# Designing an antibody Fv against an Mrr-like N-terminal domain

The target is a bacterial restriction system protein Mrr-like N-terminal domain-containing protein.

Target sequence: MNVWETAILKSINSLGGEAGLQQIYERLAAYIQLTEEDLTETKWGGRPAYQHQVRSHVTNLRQAGALIRISRGRYSLTEKGLRRIAA

Starting Fv, numbered sequentially along each chain: VH: QVQLQQSGPGLVKPSQTLSLTCGISGDSVSNDNAIWNWLRQSPSRGLEWLGRTFYGVKWVNDYAVSMKSRITINPDTSRNQFSLQLNSVTPEDTAVYYCARAPFILSGGSVTLLTVWGRGTLVTVSS VL: QSVLTQPPSASGTPGQRVTISCSGSSSSNGLGRVNWYQQVPGKPPKLLIYYNSGRASGVSDRFSGSKSGTSASLAISGLQSEDEADYYCEAWERSTAAGVFGGGTKLTVL

This is the structural model for those sequences.
């Protein structure tokens, strides 16, 4: 499991096992070192580059069954997701 | 086997800073599988969660919204303890204060499952 | 800000079933993951029920928890004198990432 996926899952766990994307963005620095490139706004969306990475990894984590989407922009850990960070 | 030992003064004057420490045996304050909490309890307000500290790749603090302007929780890895400072106290801050440990990883994802508690410290705020 | 409301007291006689309610306000986004703590006088609180219905290690199966909508319940069957204690519900507030406790219920065993 890559460092981005680990950091996302740990961020959600530290927020009570479910979290919105904005909460994940704000907590992520507790679990992964963000570079200046990650923090630079993209010219297309005006958002920091790492936020696009987070959304891509969240999609992959959903497809892997580690997360479920419980509402727009809000995700919950599954038992599989929790097992991935308990090791 | 994890035990928490609280210490600090039981009497604090209004407008001063309440300071308490929680010593840890059987675990490390920097254990990334543990979350270190402060709570308090009084007859008028019941049980209140005040805040927590825990370690990821850096230290994280979360504070109750009502406390954010006055509270600081600090880990001390060299002494294996964590502290509470509450500024500008009033008699309404009179309570029994508890430190407590929660595991980071739990079935169900809740990080406030307080499984180990200190004995409590009565702090009276009085002129 | 979320508020968790419990009745201030409850009572029963030995052998009875007693329930203690815990309800959130409509602004709380519902009660997602509710925990229950027991506090015997002179001791710190003890975790009893986690995540709506899970029993903590060493807790009798006479204790059970449930949740429906914005309301949660702790049930105690086969009531015994040692069950006389204060009971607190607690939930995680999603928007502030903080624990919130109910006001507590004093259970008296008659």
């Amino acid at each position: 499991m890559n460092v981005w996926e680990t950091a996302i899952l740990k961020s959600i766990n530290s927020l009570g096992g479910e979290a919105g994307l904005q909460q994940i963005y704000e907590r992520l620095a507790a679990y992964i070192q963000l570079t200046e490139e990650d923090l630079t706004e993209t010219k297309w969306g005006g958002r920091p580059a790492y936020q696009h990475q987070v959304r891509s990894h969240v999609t992959n984590l959903r497809q892997a069954g580690a997360l479920i989407r419980i509402s727009r922009g809000r995700y919950s850990l599954t038992e599989k997701g929790l097992r991935r960070i308990a090791a | 086997q994890v035990q928490l030992q609280q210490s600090g003064p039981g009497l604090v004057k209004p407008s001063q800073t309440l300071s308490l420490t929680c010593g840890i045996s059987g675990d490390s304050v920097s254990n990334d599988n543990a979350i270190w909490n402060w709570l308090r309890q009084s007859p008028s307000r019941g049980l209140e969660w005040l805040g927590r500290t825990f370690y990821g790749v850096k230290w994280v603090n979360d504070y109750a919204v009502s406390m954010k302007s006055r509270i600081t929780i600090n880990p001390d890895t060299s002494r294996n303890q964590f502290s509470l400072q509450l500024n500008s106290v009033t008699p309404e801050d009179t309570a029994v204060y508890y430190c407590a440990r929660a595991p980071f990883i739990l079935s169900g994802g809740s990080v406030t499952l307080l499984t180990v508690w200190g004995r409590g410290t009565l702090v009276t705020v009085s002129s | 800000q979320s508020v968790l409301t419990q009745p201030p007291s409850a009572s029963g006689t030995p052998g009875q079933r007693v329930t203690i309610s815990c309800s959130g306000s409509s602004s709380s986004n519902g009660l997602g993951r509710v925990n229950w703590y027991q506090q015997v006088p002179g001791k710190p609180p003890k975790l009893l029920i986690y995540y709506n219905s899970g029993r903590a290690s060493g807790v009798s199966d006479r204790f059970s928890g449930s949740k429906s909508g914005t309301s949660a319940s702790l049930a105690i069957s086969g009531l015994q004198s040692e069950d006389e204690a204060d009971y607190y519900c607690e939930a995680w507030e999603r928007s502030t990432a903080a624990g919130v406790f109910g006001g507590g219920t004093k259970l008296t065993v008659l």

The structures here are computed rather than measured, so every effect on binding is a prediction.

## Light S95G

Q: What happens when light S95, in CDR-L3, gives up its side chain?

A: The variant is a poorer predicted binder than the starting baseline. Serine grazes target Q23, whereas glycine grazes target E18 and R74, and heavy I105 loses its packing on target L82. Glycine's flexibility may loosen the loop. Serine stays.

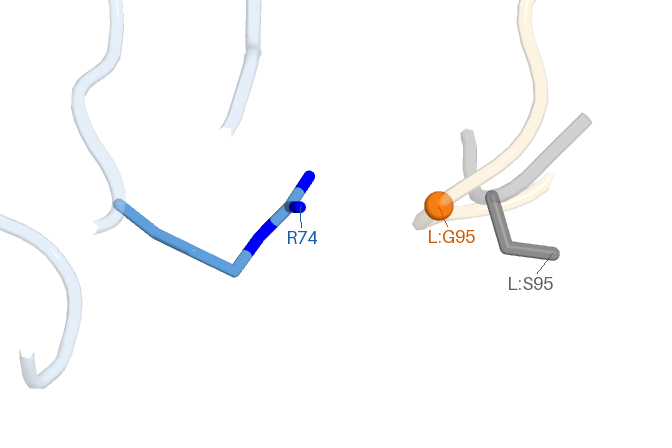
Light S95G near target R74, with the old binder laid onto the new pose; old side chains are gray, new ones orange and target residues blue. Only one of the repeated predictions is pictured each time, with dashes for its possible hydrogen bonds; some don't hold up in repeat predictions, and the text doesn't count them.

## Heavy V60E

Q: Can glutamate replace heavy V60 in CDR-H2?

A: This makes a far poorer predicted binder. Valine packs against target R27, and with glutamate the complex cannot be modelled reliably. An acid beside arginine sounds attractive, but heavy D62 already pairs with that residue, and a nonpolar neighbor may suit it better.

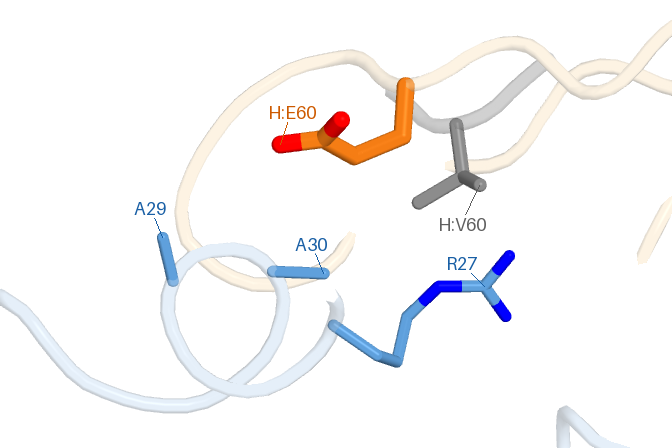
Heavy V60E with target R27, A29 and A30.

## Heavy F54R

Q: How does arginine fare in place of heavy F54, also in CDR-H2?

A: It gives a far poorer predicted binder, with no dependable placement on the target. Phenylalanine rests on helical target S14. Arginine removes that ring and probably adds repulsion, since heavy R52 and target R27 already bring positive charges close together.

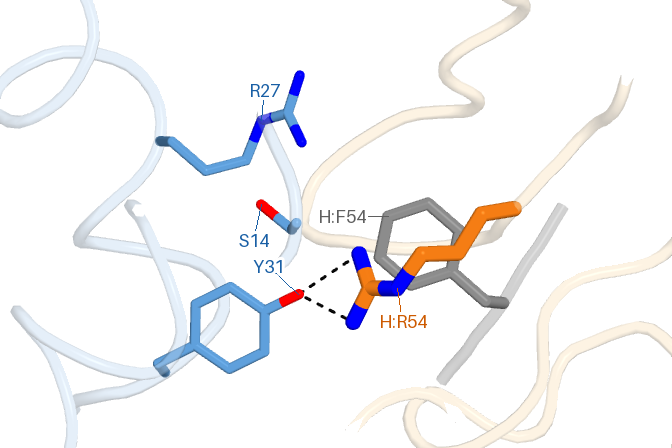
Heavy F54R with target S14, R27 and Y31.

## Heavy F104L

Q: Will leucine do the job of heavy F104 in CDR-H3?

A: The leucine variant is a poorer predicted binder. Phenylalanine lies across target K10, N13, S14 and Y31, while leucine keeps only the backbone hydrogen bond to N13. Heavy V60 gains packing on target A30, but heavy I105 loses target L82 and I85. This patch seems to need the ring's broad face.

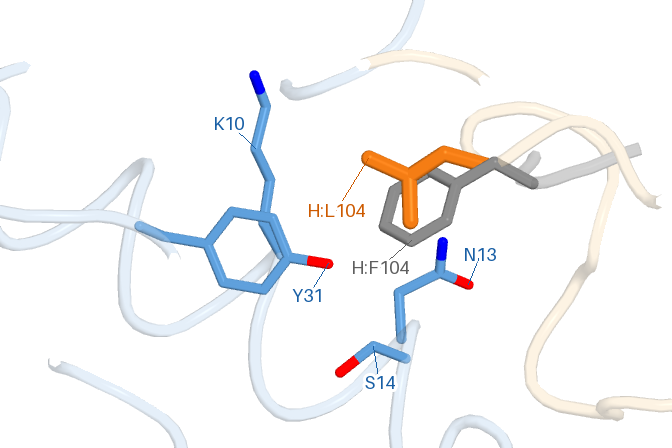
Heavy F104L with target K10, N13, S14 and Y31.

## Heavy G56N + light R33K

Q: What comes of pairing heavy G56N in CDR-H2 with light R33K in CDR-L1?

A: Together they yield a far poorer predicted binder. In the baseline, heavy G56 skims target A30 and Y31, and light R33 hydrogen-bonds to the backbone of target G16. The variant's pose is too uncertain to read, and this pair alone cannot tell us which mutation is responsible.

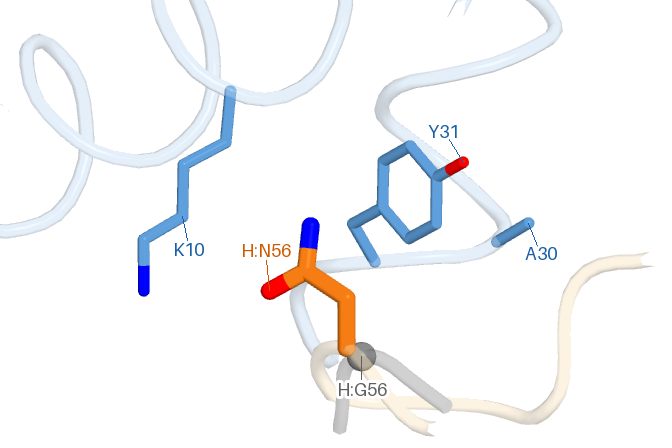
Heavy G56N with target K10, A30 and Y31.

## Light R33K + W92L

Q: What if light R33K is paired instead with light W92L in CDR-L3?

A: The result is a better predicted binder and becomes the baseline. Light K33 trades arginine's bond to target G16 for packing on target G17 and E18 and a hydrogen bond to target S76. Light W92 packs on target L15 and G16 and hydrogen-bonds to the L15 backbone, whereas leucine only brushes them.

The pose shifts. Heavy D32 gains a salt bridge to target K10, heavy I35 packs on target S14, and heavy F54 reaches target R27. Heavy V57 loses packing on target A30, and heavy F104 loses its K10 packing and N13 hydrogen bond. Smaller side chains may let the Fv settle differently, though neither mutation can be credited separately.

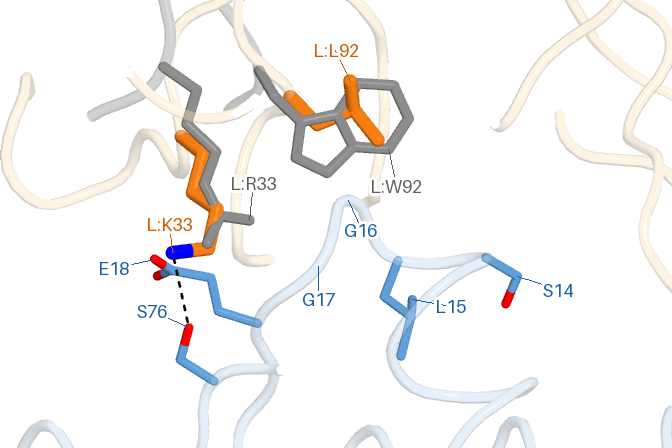
Light R33K + W92L with target S14, L15, G16, G17, E18 and S76.

## Heavy D32Y

Q: What does tyrosine do at heavy D32, in CDR-H1?

A: A far poorer predicted binder results, and its position on the target is unresolved. Aspartate forms the new salt bridge with target K10. Tyrosine is neutral and much bulkier, and either difference could matter.

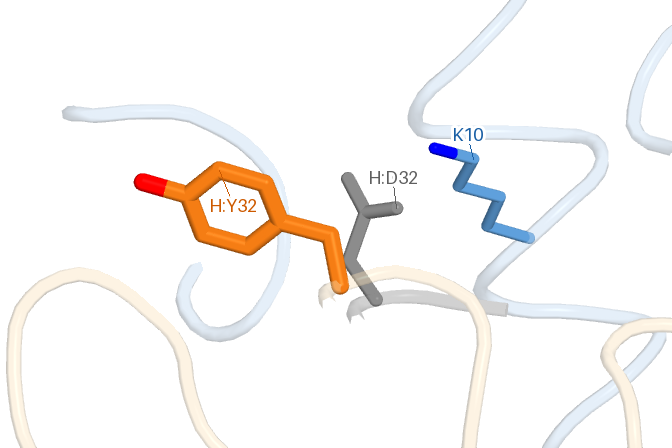
Heavy D32Y near target K10, with the variant laid onto the earlier design's pose.

## Heavy D32L

Q: And what about leucine at heavy D32?

A: It too is a far poorer predicted binder. Leucine makes no lasting target contact, and the pose moves, taking heavy I35 off target S14 and heavy K58 and V60 off target A30. Both replacements suggest that this baseline favors a small acidic residue near target K10, so aspartate stays.

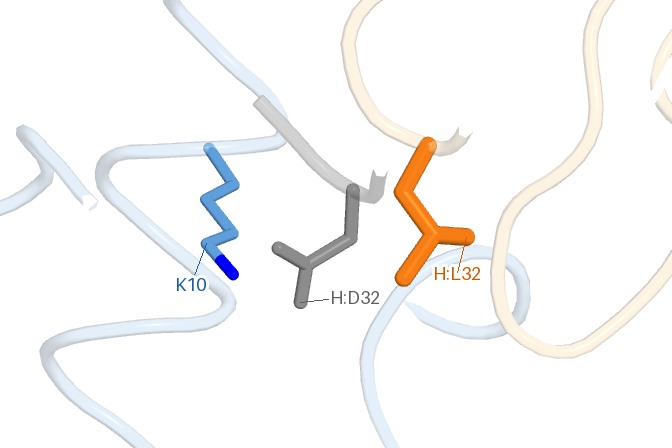
Heavy D32L with target K10.

## Heavy G56R + light R94Y

Q: Suppose heavy G56 becomes arginine while light R94, in CDR-L3, becomes tyrosine?

A: The pair makes a far poorer predicted binder, without a trustworthy pose. Light R94 forms a salt bridge with target E18, packs on target R74 despite their like charges, and hydrogen-bonds through its backbone to target Q23. Tyrosine cannot supply that salt bridge, while arginine at heavy 56 may crowd target A30 and Y31. Either could explain the decline.

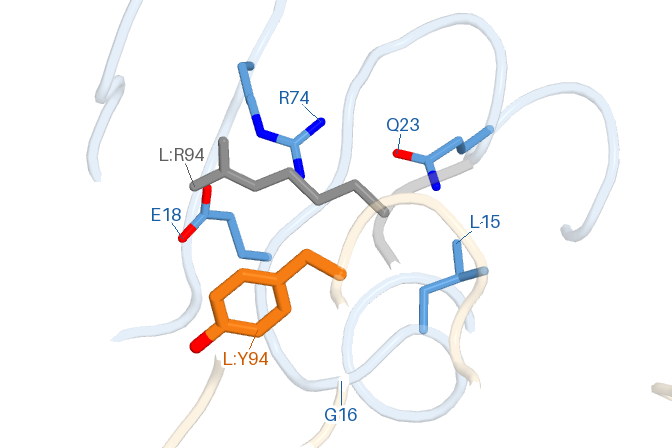
Light R94Y with target L15, G16, E18, Q23 and R74.

## Heavy L106K

Q: How is lysine received at heavy L106 in CDR-H3?

A: This variant is a far poorer predicted binder. Leucine packs on helical target A86, but with lysine no reliable arrangement emerges. A positive charge probably suits this patch less well than an uncharged packing surface does.

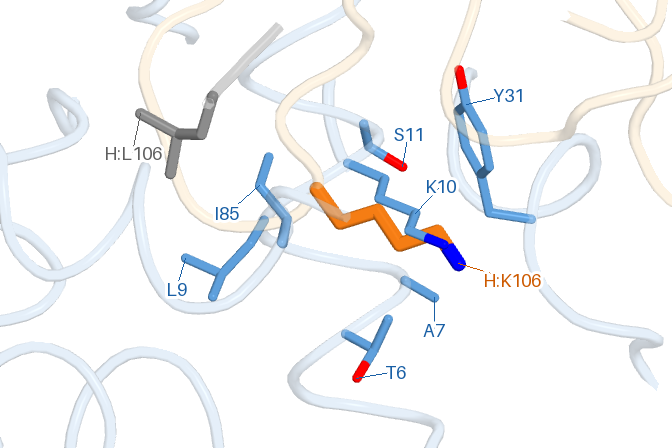
Heavy L106K, laid onto the earlier design's pose, with target T6, A7, L9, K10, S11, Y31 and I85.

## Light R94N + A97W

Q: What follows from changing light R94 to asparagine and light A97 to tryptophan, both in CDR-L3?

A: The Fv becomes a far poorer predicted binder. Asparagine loses the links to target E18 and Q23 and merely grazes target R74. Alanine packs on target L15, whereas tryptophan finds no stable partner. Heavy V57 regains target A30, which does not compensate. Both variants lacking light R94 fare badly, hinting that it matters, but each carries a second mutation.

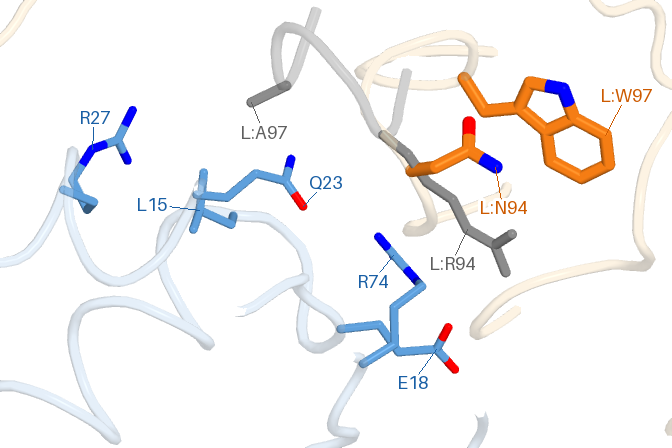
Light R94N + A97W with target L15, E18, Q23, R27 and R74.

## Heavy G56I

Q: What happens when heavy G56 alone changes, to isoleucine?

A: Isoleucine produces a far poorer predicted binder that cannot be placed with any certainty. This isolates the position and agrees with the asparagine and arginine variants. Glycine may allow a close approach to target A30 and Y31, or a backbone turn that other residues resist.

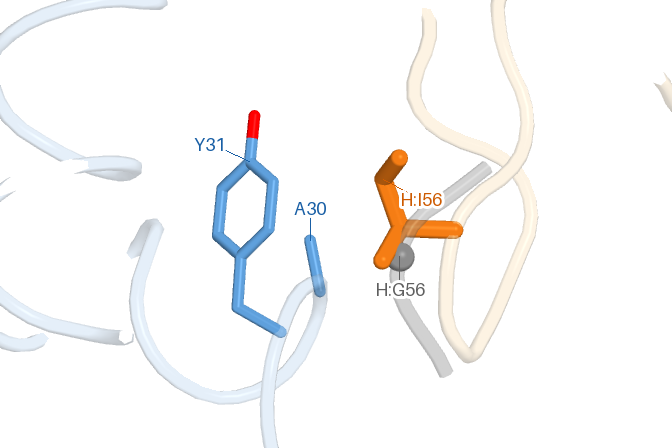
Heavy G56I with target A30 and Y31.

## Heavy L106Y

Q: Back at heavy L106, what does tyrosine bring?

A: It gives a better predicted binder, which is carried forward as the baseline. Where leucine packs on target A86, tyrosine packs on target L82 and R83. Its ring can plausibly cover both a leucine and the long stem of an arginine. Set beside the lysine variant, this suggests the site accepts bulk more readily than positive charge.

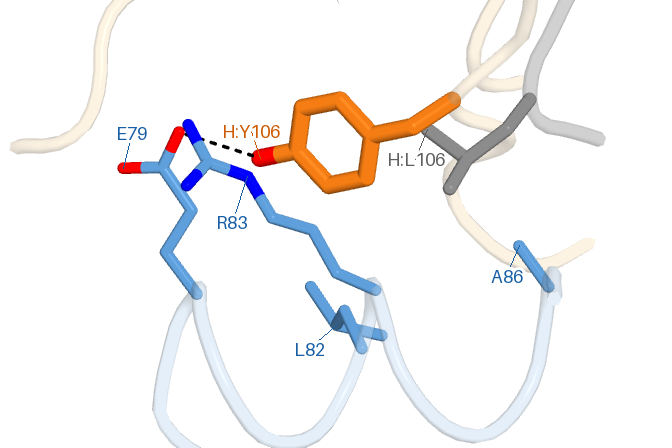
Heavy L106Y with target E79, L82, R83 and A86.

## Light E93L

Q: Does it matter if light E93, in CDR-L3, becomes leucine?

A: Yes, the variant is a poorer predicted binder. Neither side chain holds a target contact, so the effect appears indirect. Light Y51 gains a hydrogen bond to target N13, but packing is lost between light L92 and target E18, light A97 and target L15, and heavy D32 and target K10.

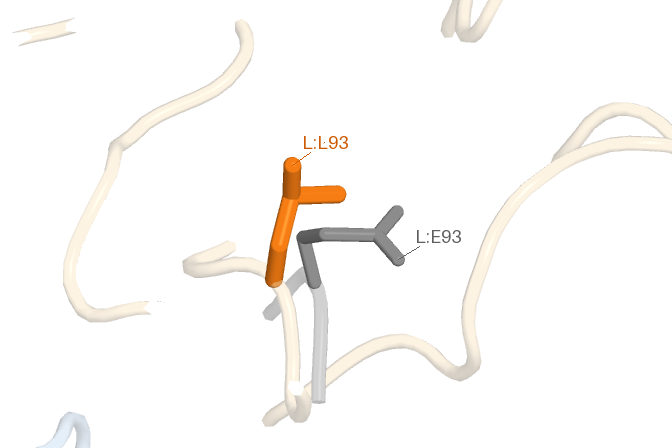
Light E93L, with no target residue close enough to draw.

## Light L31Y

Q: What is the effect of tyrosine at light L31 in CDR-L1?

A: The Fv comes out a poorer predicted binder. Neither residue engages the target consistently. Light Y51 and L92 gain packing on target G16 and L15 respectively, while light L92 leaves target E18 and heavy R52 loses its hydrogen bond to the target S14 backbone. The ring may disturb neighboring loops.

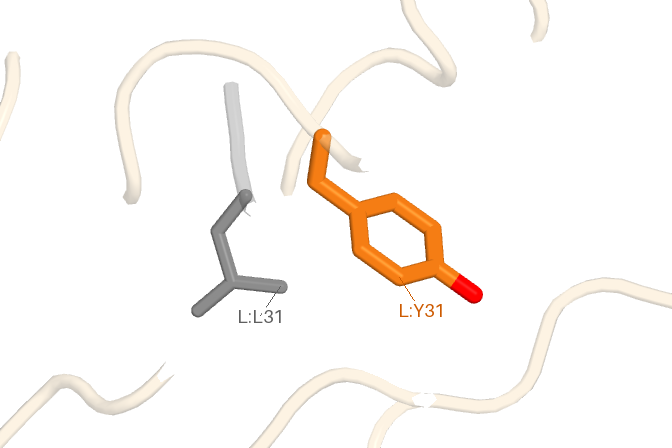
Light L31Y, with the old binder laid onto the new pose and no target residue close enough to draw.

## Light S95L

Q: Returning to light S95, how does leucine compare?

A: Leucine makes a far poorer predicted binder. Like serine, it only brushes target Q23. Elsewhere, heavy D32 stops packing on target K10, and heavy N33 and R52 lose hydrogen bonds to the backbone of target I85 and S14 respectively. Given the glycine result too, a small polar residue seems to suit this loop best.

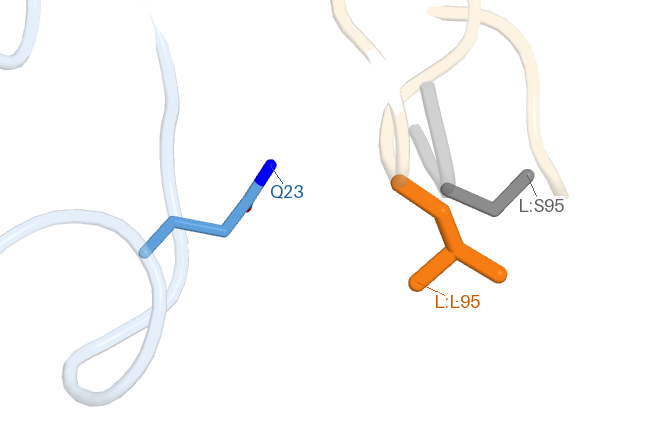
Light S95L with target Q23.

## Light G99R

Q: What happens when arginine replaces light G99 in CDR-L3?

A: We get a better predicted binder and a new baseline. Neither residue keeps contact with the target, but the pose shifts. Heavy F104 gains packing on target K10 and N13 and recovers its backbone hydrogen bond to N13. Heavy D32 loses its packing and salt bridge with target K10, and heavy N33 its bond to target I85. That salt bridge thus appears dispensable in this pose. The contacts do not reveal how arginine causes the shift.

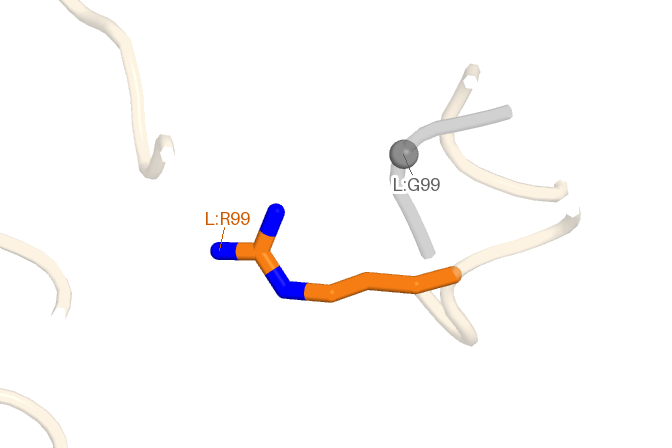
Light G99R, with no target residue close enough to draw.

## Heavy Y55F

Q: What if heavy Y55, in CDR-H2, loses its hydroxyl?

A: The variant is about as good a predicted binder as the baseline, which stays. Neither ring has a persistent target contact, so the hydroxyl probably contributes little.

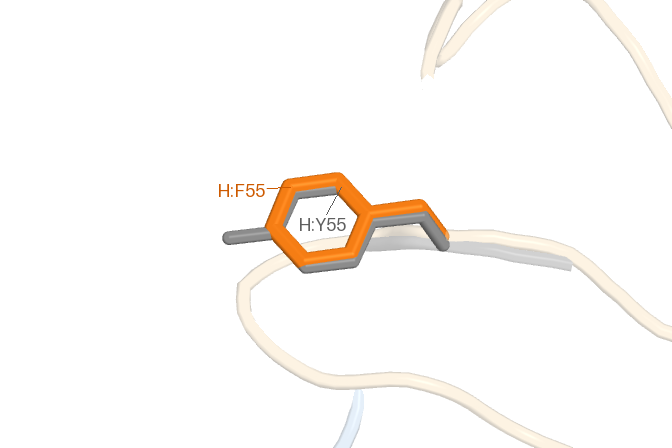
Heavy Y55F, with no target residue close enough to draw.

## The final design

The best design carries light R33K + W92L + G99R and heavy L106Y. It is a far better predicted binder than the start, and its interface is modelled with confidence.

Final sequence: VH: QVQLQQSGPGLVKPSQTLSLTCGISGDSVSNDNAIWNWLRQSPSRGLEWLGRTFYGVKWVNDYAVSMKSRITINPDTSRNQFSLQLNSVTPEDTAVYYCARAPFIYSGGSVTLLTVWGRGTLVTVSS VL: QSVLTQPPSASGTPGQRVTISCSGSSSSNGLGKVNWYQQVPGKPPKLLIYYNSGRASGVSDRFSGSKSGTSASLAISGLQSEDEADYYCEALERSTAARVFGGGTKLTVL

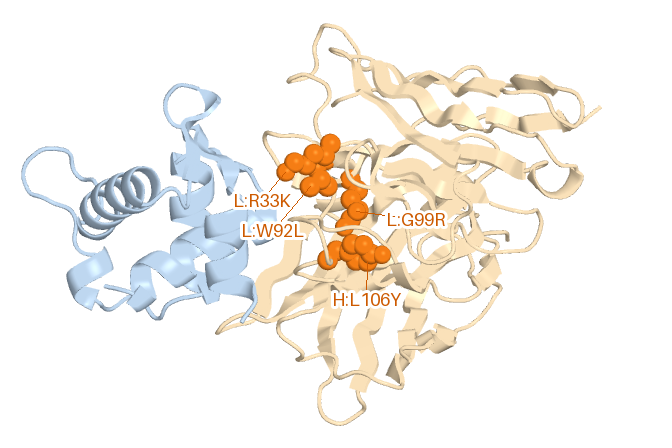
The final complex, with the target pale blue, the binder pale orange and side chains that differ from the start as orange spheres.

## What this target wants

The predictions favor aromatic and nonpolar packing on the target's helices. Heavy F104 covers target K10, N13, S14 and Y31, heavy F54 lies on target S14 and R27, and heavy I105 meets target L82, I85 and A86. Heavy V57, K58 and V60 line target A29 to I32, with V57 bonding backbone to backbone with A30.

The favored polar anchors are salt bridges from heavy D62 to target R27 and from light R94 to target E18. Hydrogen bonds join heavy S110 and the heavy F104 backbone to target N13, and the light R94 and S95 backbones to target Q23. Small residues seem to suit heavy G56, light S95 and light A97, which packs on target L15.

The models also favor tyrosine at heavy 106, arginine at light 99, and light K33 with L92. None is among the final pose's main contacts, so they may help by positioning other residues.

The predictions argue against arginine at heavy 54, glutamate at heavy 60, lysine at heavy 106, a side chain at heavy 56 and leucine at heavy 104. They also discourage the greasy or bulky replacements tried at heavy D32 and light L31, E93 and S95, even where the original residue hardly meets the target.